Side-chain chemistry at the interface of an antibody Fv with a Porphyromonas MmcQ-like protein

A surface that mixes oily side chains with charged ones poses a double problem: a binder must cover the former without stripping the latter of water and leaving them unpaired. The MmcQ-like protein of Porphyromonas presents such a site, formed largely from loops and strands. All structures and outcomes described here are computed, and stand as plausible predictions that no measurement has checked.

The target sequence is: MNGISQIDELCRQLPYCEADAPFGPEVVTYRLSRRIFALLWLEHDPGMVSLKVNPDLIEPLLDRHSDLQPAFHLNKKHWIQLELPTSESEEWIARLLRHSYAQVWRKLPKVQQRLLPLGIEIYNQAQNEQDLL

The starting Fv is: VH: QITLKESGPTLVKPTQTLTLTCTVSGFSLEDYEINWIRQPPGKALEWLGVIILPDVIFYNAAFMSRLTITKDNSKNQVVLTMNNMDPVDTATYYCARPDDSIKRNYFAYWGQGTLVTVSS VL: DIQMTQSPSSLSASVGDRVTITCKASQDIRDWLAWYQQKPGKAPKLLIYDATSRFTGVPDRFSGSGYGTDFTFTISSLQPEDIATYFCQQVSKKSTTFGQGTKLEIK

Modelled complex:
Amino acid sequence: MNGISQIDELCRQLPYCEADAPFGPEVVTYRLSRRIFALLWLEHDPGMVSLKVNPDLIEPLLDRHSDLQPAFHLNKKHWIQLELPTSESEEWIARLLRHSYAQVWRKLPKVQQRLLPLGIEIYNQAQNEQDLL
Amino acid sequence: QITLKESGPTLVKPTQTLTLTCTVSGFSLEDYEINWIRQPPGKALEWLGVIILPDVIFYNAAFMSRLTITKDNSKNQVVLTMNNMDPVDTATYYCARPDDSIKRNYFAYWGQGTLVTVSS
Amino acid sequence: DIQMTQSPSSLSASVGDRVTITCKASQDIRDWLAWYQQKPGKAPKLLIYDATSRFTGVPDRFSGSGYGTDFTFTISSLQPEDIATYFCQQVSKKSTTFGQGTKLEIK
């Protein structure tokens, strides 16, 4: 089962990831250039991570993955949440995290993208969205 | 230049609803959490809440039954709504955000504040 | 809720004096504490964050120390422009609280 520690490790492996807990220990935010791509909810039962996704993938993901739920307290058009611990493979979780990172990356101004060149590799790795389904 | 500016009524009658707007410039509102803090005359600051994303909001438990904070990134605005105002709610109201180099919710940038008086 | 107790509530000192203000948290907050200066009619100004770190542009005479529950803010040599109210802030558990403040005056 993949839990909070595995999610934290995978997020921190993404290039330029900045993790902090600005509001105390209950929520860890993971950011790319100040933009949040993941929120890890530590004092929730069950634990969960909220992630950005392509809006077109929300319904198919919810239909195919029992540990995914519509986001609470976030815009449901852009966010999904994964319950933790999860039986989903670490590889699938890593793909979902790269997808979320790519959603943030593609909206960065071009000048910021040029300052963060390793983000291009993650963006390219996330282009096959069918791999998430 | 990073700026935040509070706007709204300066006088509200008891039981009325207060609506204050924080207008930001010099940064993308999408990227930053915005806090509301108030200070009754001669008293300590009171944190009211923070909006991180349009749907991710933490409220001070003492105020949460009366507060709504919303965020409109396209307008560069955060709106505070506080219901059922009472004379004890008379205070200067501020919006504020952290600095990029600081990982905790400490307030490096503040609006000038707006005094809201609640009286008959 | 975490209570922040500040002391003293007011203080008079002469230019050049060393000034010390304390905050005590009701629970362990590690080093998750900031210090602010506020002059009458103005918004607070961040001086110290994470208990000991000076914010950009803050003069060397301002410093902070402490960990856990007991925190100290020091002005090493008081200047006339340091007349203000000083207060602490803690961040924990999806909220924040402020000390009641210490009003600093020049003799």

HC and LC denote the binder's heavy and light chains, each numbered sequentially. Every variant is compared with the working design, the best one up to that point.

The first swap is HC Asn105Phe, in CDR-H3. The starting Fv cannot be placed reliably on the target, so the asparagine has no assignable partners. The variant is predicted to bind about as favorably as the start, which remains the working design. Its placement is also uncertain, leaving no contacts to interpret.

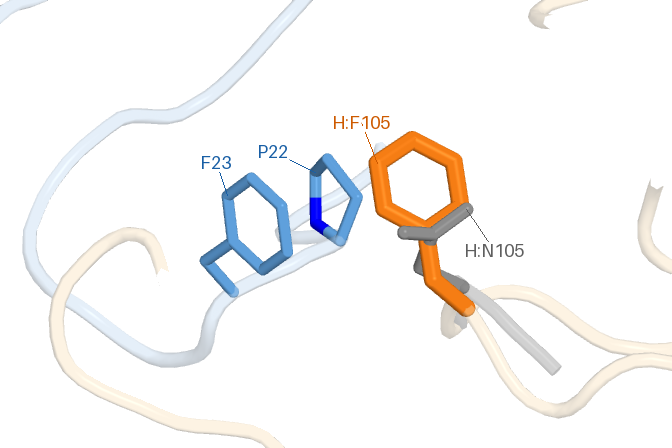
HC Asn105Phe beside target Pro22 and Phe23, with the old side chain gray, the new one orange and target residues blue. In every panel, a dashed line is a polar contact in that particular model; the text counts only contacts that most of the models share.

LC Trp32Phe alters a CDR-L1 ring whose partners are likewise undefined. The swap tightens predicted binding and enters the working design. The Fv now takes a definite position, with LC Phe32 against target Gly24 and Pro25. Glycine leaves the backbone exposed to a flat ring, and phenylalanine may fit this turn more easily than the larger tryptophan.

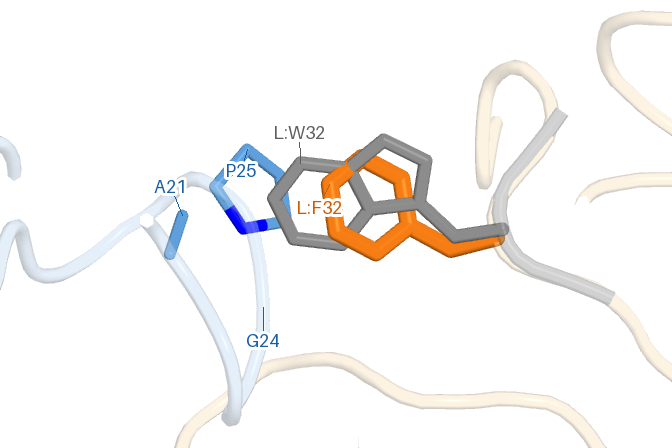
LC Trp32Phe with target Ala21, Gly24 and Pro25, the old binder overlaid on the new pose.

LC Phe32Val replaces that ring on target Gly24 and Pro25 with a small branched group. The computed outcome is strongly negative for binding, and the Fv loses its defined position. Valine probably cannot cover the turn, so the preference seems to be for a ring of moderate size.

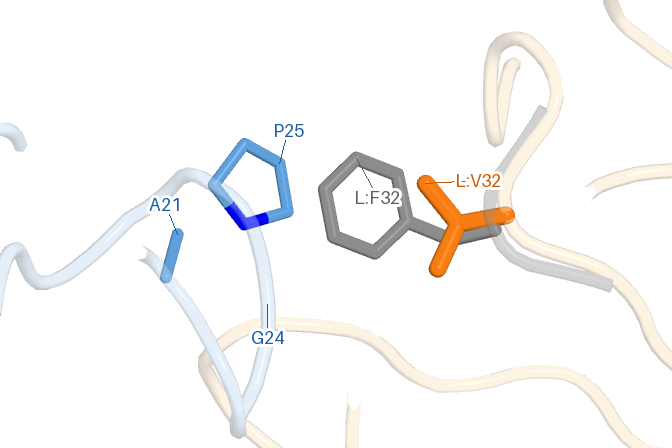
LC Phe32Val with target Ala21, Gly24 and Pro25, the variant overlaid on the earlier pose.

HC Asn105Ile changes a residue that now rests on target Phe23 and shares a backbone hydrogen bond with target Pro22. The binder bearing it is expected to stick far worse than the working design. No reliable pose emerges; branching close to the main chain may disfavor the loop shape that this bond requires.

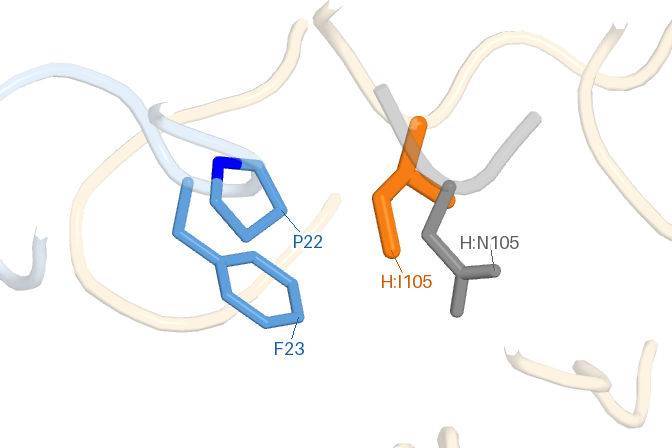
HC Asn105Ile with target Pro22 and Phe23.

HC Phe58Ser, in CDR-H2, exchanges a ring lying against target Phe23 and Trp41 for a small hydroxyl side chain. As a result, much predicted affinity is lost. The complex becomes ill-defined, plausibly because serine leaves a gap in this aromatic cluster.

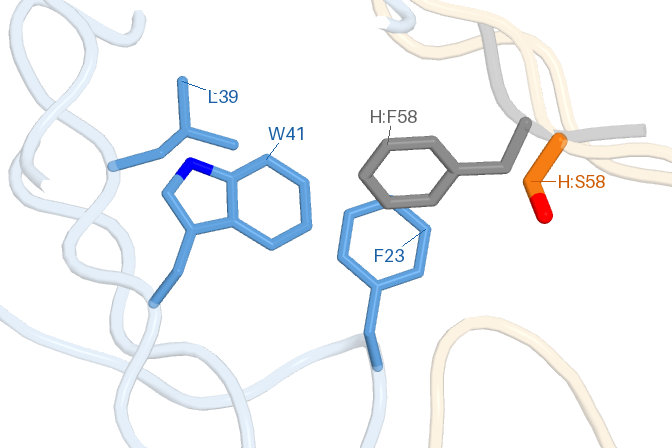
HC Phe58Ser with target Phe23, Leu39 and Trp41.

HC Asn105Trp returns to the asparagine on target Pro22 and Phe23. In the modelled complex, this variant binds far less favorably than the working design and has no dependable placement. Together with isoleucine, it suggests that a compact polar residue suits the position. The neutral phenylalanine swap was made in an Fv with no settled pose to lose.

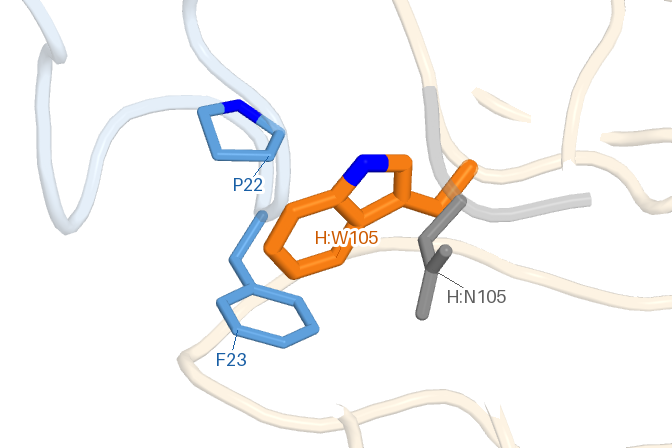
HC Asn105Trp with target Pro22 and Phe23.

HC Ile52Arg puts a charge where CDR-H2 meets target Phe23 and Ile36. Built into the working design, it greatly loosens predicted binding, and the pose becomes uncertain. A long cation is probably costly to bury among these nonpolar groups.

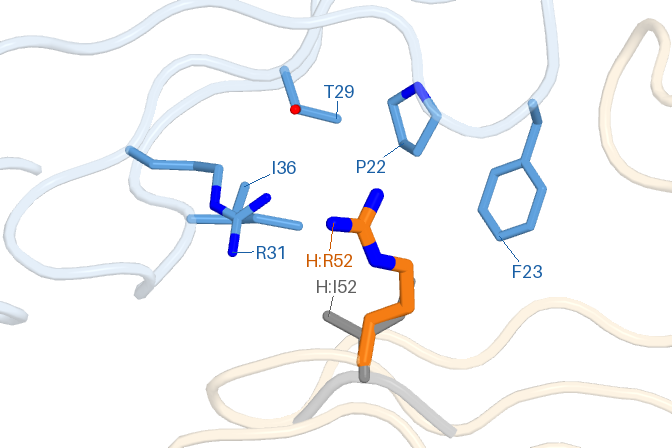
HC Ile52Arg with target Pro22, Phe23, Arg31 and Ile36.

HC Glu33Arg reverses the charge of a CDR-H1 residue that forms salt bridges with target Arg31 and Arg34. The computed effect on binding is sharply negative. No new contacts can be assigned, but repulsion between arginines is the likely cause.

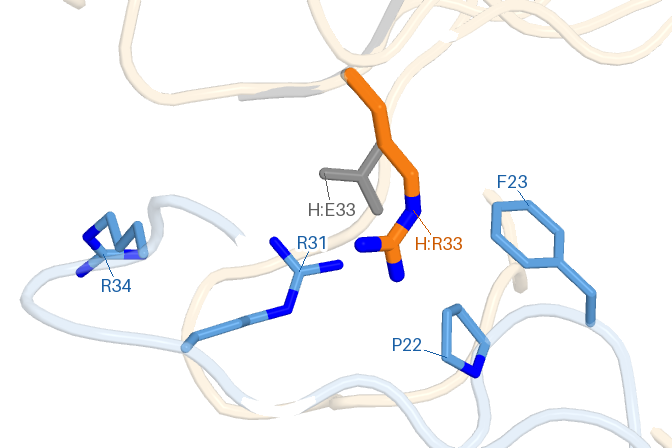
HC Glu33Arg with target Phe23, Arg31 and Arg34.

HC Phe58Asn substitutes an amide for the ring on target Phe23 and Trp41. This binder is predicted to hold the target far worse than the working design. As with serine, the pose is unresolved, which suggests that a small polar group cannot replace the aromatic surface.

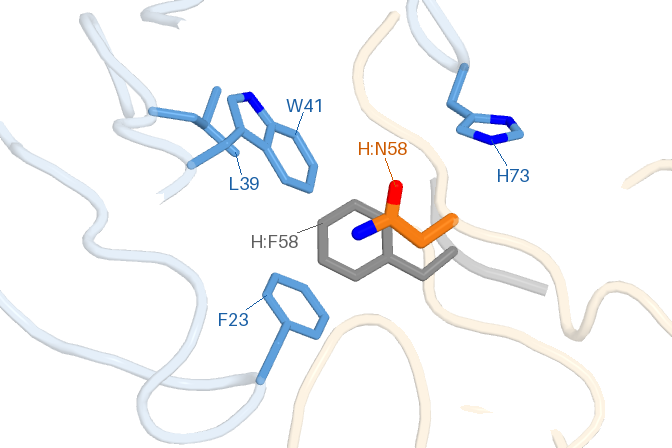
HC Phe58Asn with target Phe23, Leu39, Trp41 and His73.

HC Leu53Glu introduces an acid in CDR-H2, where leucine only grazes target Ile36. A large gain in predicted affinity results, and the swap is carried forward. The glutamate accepts a hydrogen bond from the backbone of target Ile36 and pairs with target Lys52. These links apparently outweigh the loss of a salt bridge between LC Lys93 and target Glu43.

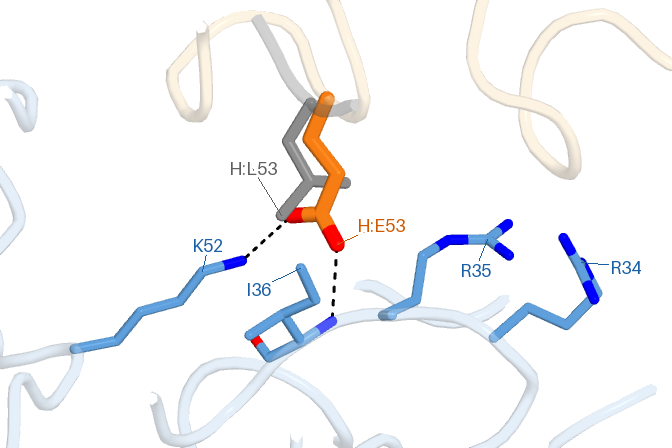
HC Leu53Glu with target Arg34, Arg35, Ile36 and Lys52.

HC Phe58Arg replaces the ring on target Phe23 and Trp41 with a long, flat-tipped cation. The variant is modelled to bind far less favorably than the updated working design. Arginine retains Phe23 but not Trp41. New contacts appear elsewhere, including a backbone bond from HC Lys103 to target Ala21, while those from HC Asn105 to target Pro22 and from LC Lys94 to target Phe23 break. Serine, asparagine and arginine thus all point to a need for nonpolar bulk.

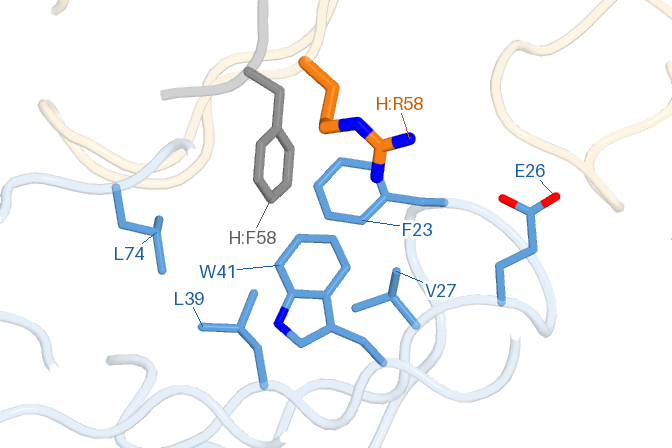
HC Phe58Arg with target Phe23, Glu26, Val27, Leu39, Trp41 and Leu74.

LC Ser92Asp adds a charge in CDR-L3, where serine lightly brushes the target loop from Phe23 to Glu26. The swap loosens predicted binding severely. Aspartate sits against target Pro25, LC Val91 trades its contact with target Phe23 for a backbone bond to Gly24, and the LC Lys93 backbone releases target Glu26. Repulsion from that glutamate may be shifting the loop.

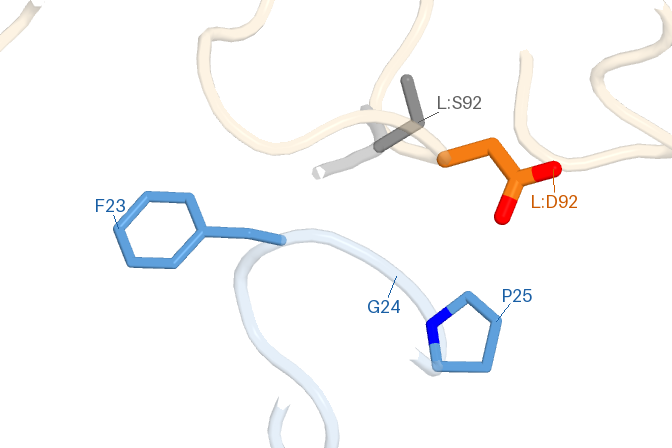
LC Ser92Asp with target Phe23, Gly24 and Pro25, the old binder overlaid on the new pose.

LC Lys93Phe changes the adjacent residue, which lies on target Glu26 and bonds to it through its own backbone. The computed outcome is positive for binding, and the swap joins the working design. The ring touches target Glu26, Trp41 and His73, and its backbone bonds to that of Phe23, while LC Lys94 gives up its contacts with Phe23 and Trp41. HC Asp55 also gains a salt bridge to target Lys52. Extension of the aromatic cluster is a plausible source of the improvement.

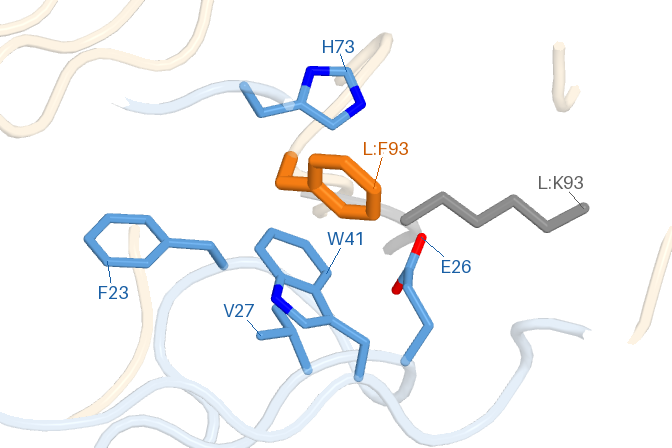
LC Lys93Phe with target Phe23, Glu26, Trp41 and His73, the old binder overlaid on the new pose.

HC Glu33Asp shortens the acid that now touches target Phe23 while bridging Arg31 and Arg34. The binder bearing it is expected to stick about as well as the working design, which keeps glutamate. Aspartate holds only Arg31, but HC Asp100 pairs with target Arg34 and HC Asp31 settles against it, which probably compensates.

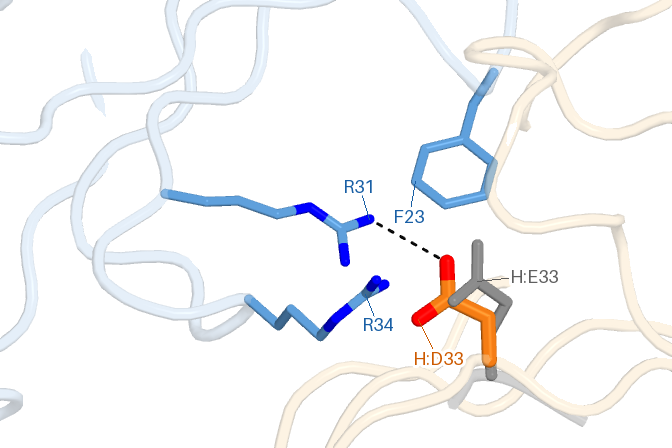
HC Glu33Asp with target Phe23, Arg31 and Arg34.

HC Val56Lys lengthens and charges a CDR-H2 residue resting on target Leu74 and Trp79. Predicted affinity falls steeply. Lysine keeps both partners and also reaches target Ile36, so the contacts alone do not explain the loss. The cost of burying its charge may contribute.

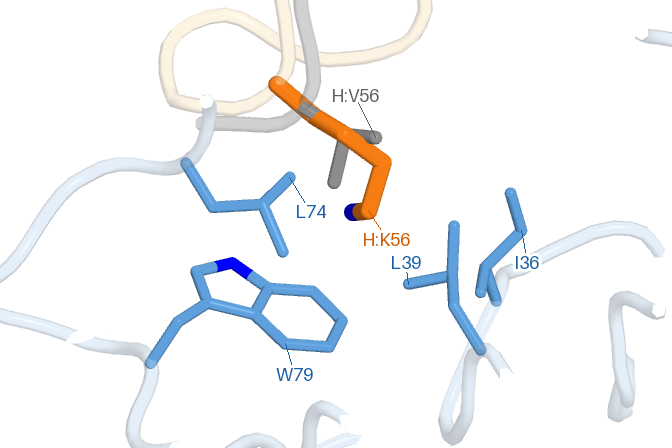
HC Val56Lys with target Ile36, Leu39, Leu74 and Trp79.

The best design overall combines LC Trp32Phe, HC Leu53Glu and LC Lys93Phe. It is predicted to bind far better than the start, through a well-defined interface.

Its sequence is: VH: QITLKESGPTLVKPTQTLTLTCTVSGFSLEDYEINWIRQPPGKALEWLGVIIEPDVIFYNAAFMSRLTITKDNSKNQVVLTMNNMDPVDTATYYCARPDDSIKRNYFAYWGQGTLVTVSS VL: DIQMTQSPSSLSASVGDRVTITCKASQDIRDFLAWYQQKPGKAPKLLIYDATSRFTGVPDRFSGSGYGTDFTFTISSLQPEDIATYFCQQVSFKSTTFGQGTKLEIK

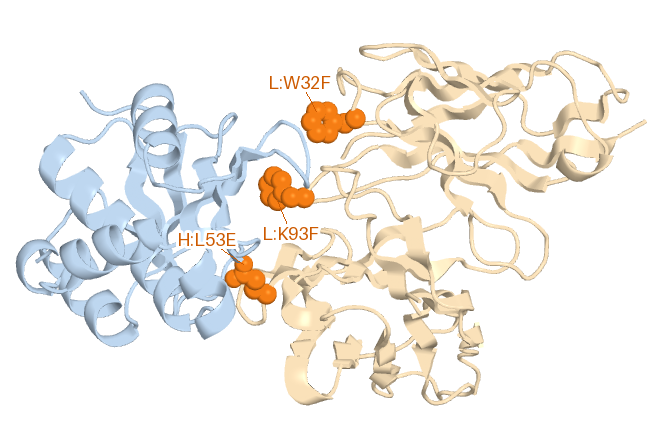
The final complex, with the target pale blue, the binder pale orange and side chains that differ from the start as orange spheres.

The predictions favor a binder that surrounds target Phe23 and Trp41 with nonpolar groups: rings at HC 58 and LC 93, and an aliphatic side chain at HC 52. Along the same target loop, phenylalanine suits LC 32 better than tryptophan or valine does, and compact asparagine suits HC 105. The target's basic residues call for acids, with glutamate at HC 53 facing Lys52 and either glutamate or aspartate at HC 33 facing Arg31. The predictions disfavor positive charge at HC 33, 52, 56 and 58, small polar residues at HC 58, isoleucine or tryptophan at HC 105, and aspartate at LC 92, beside target Glu26.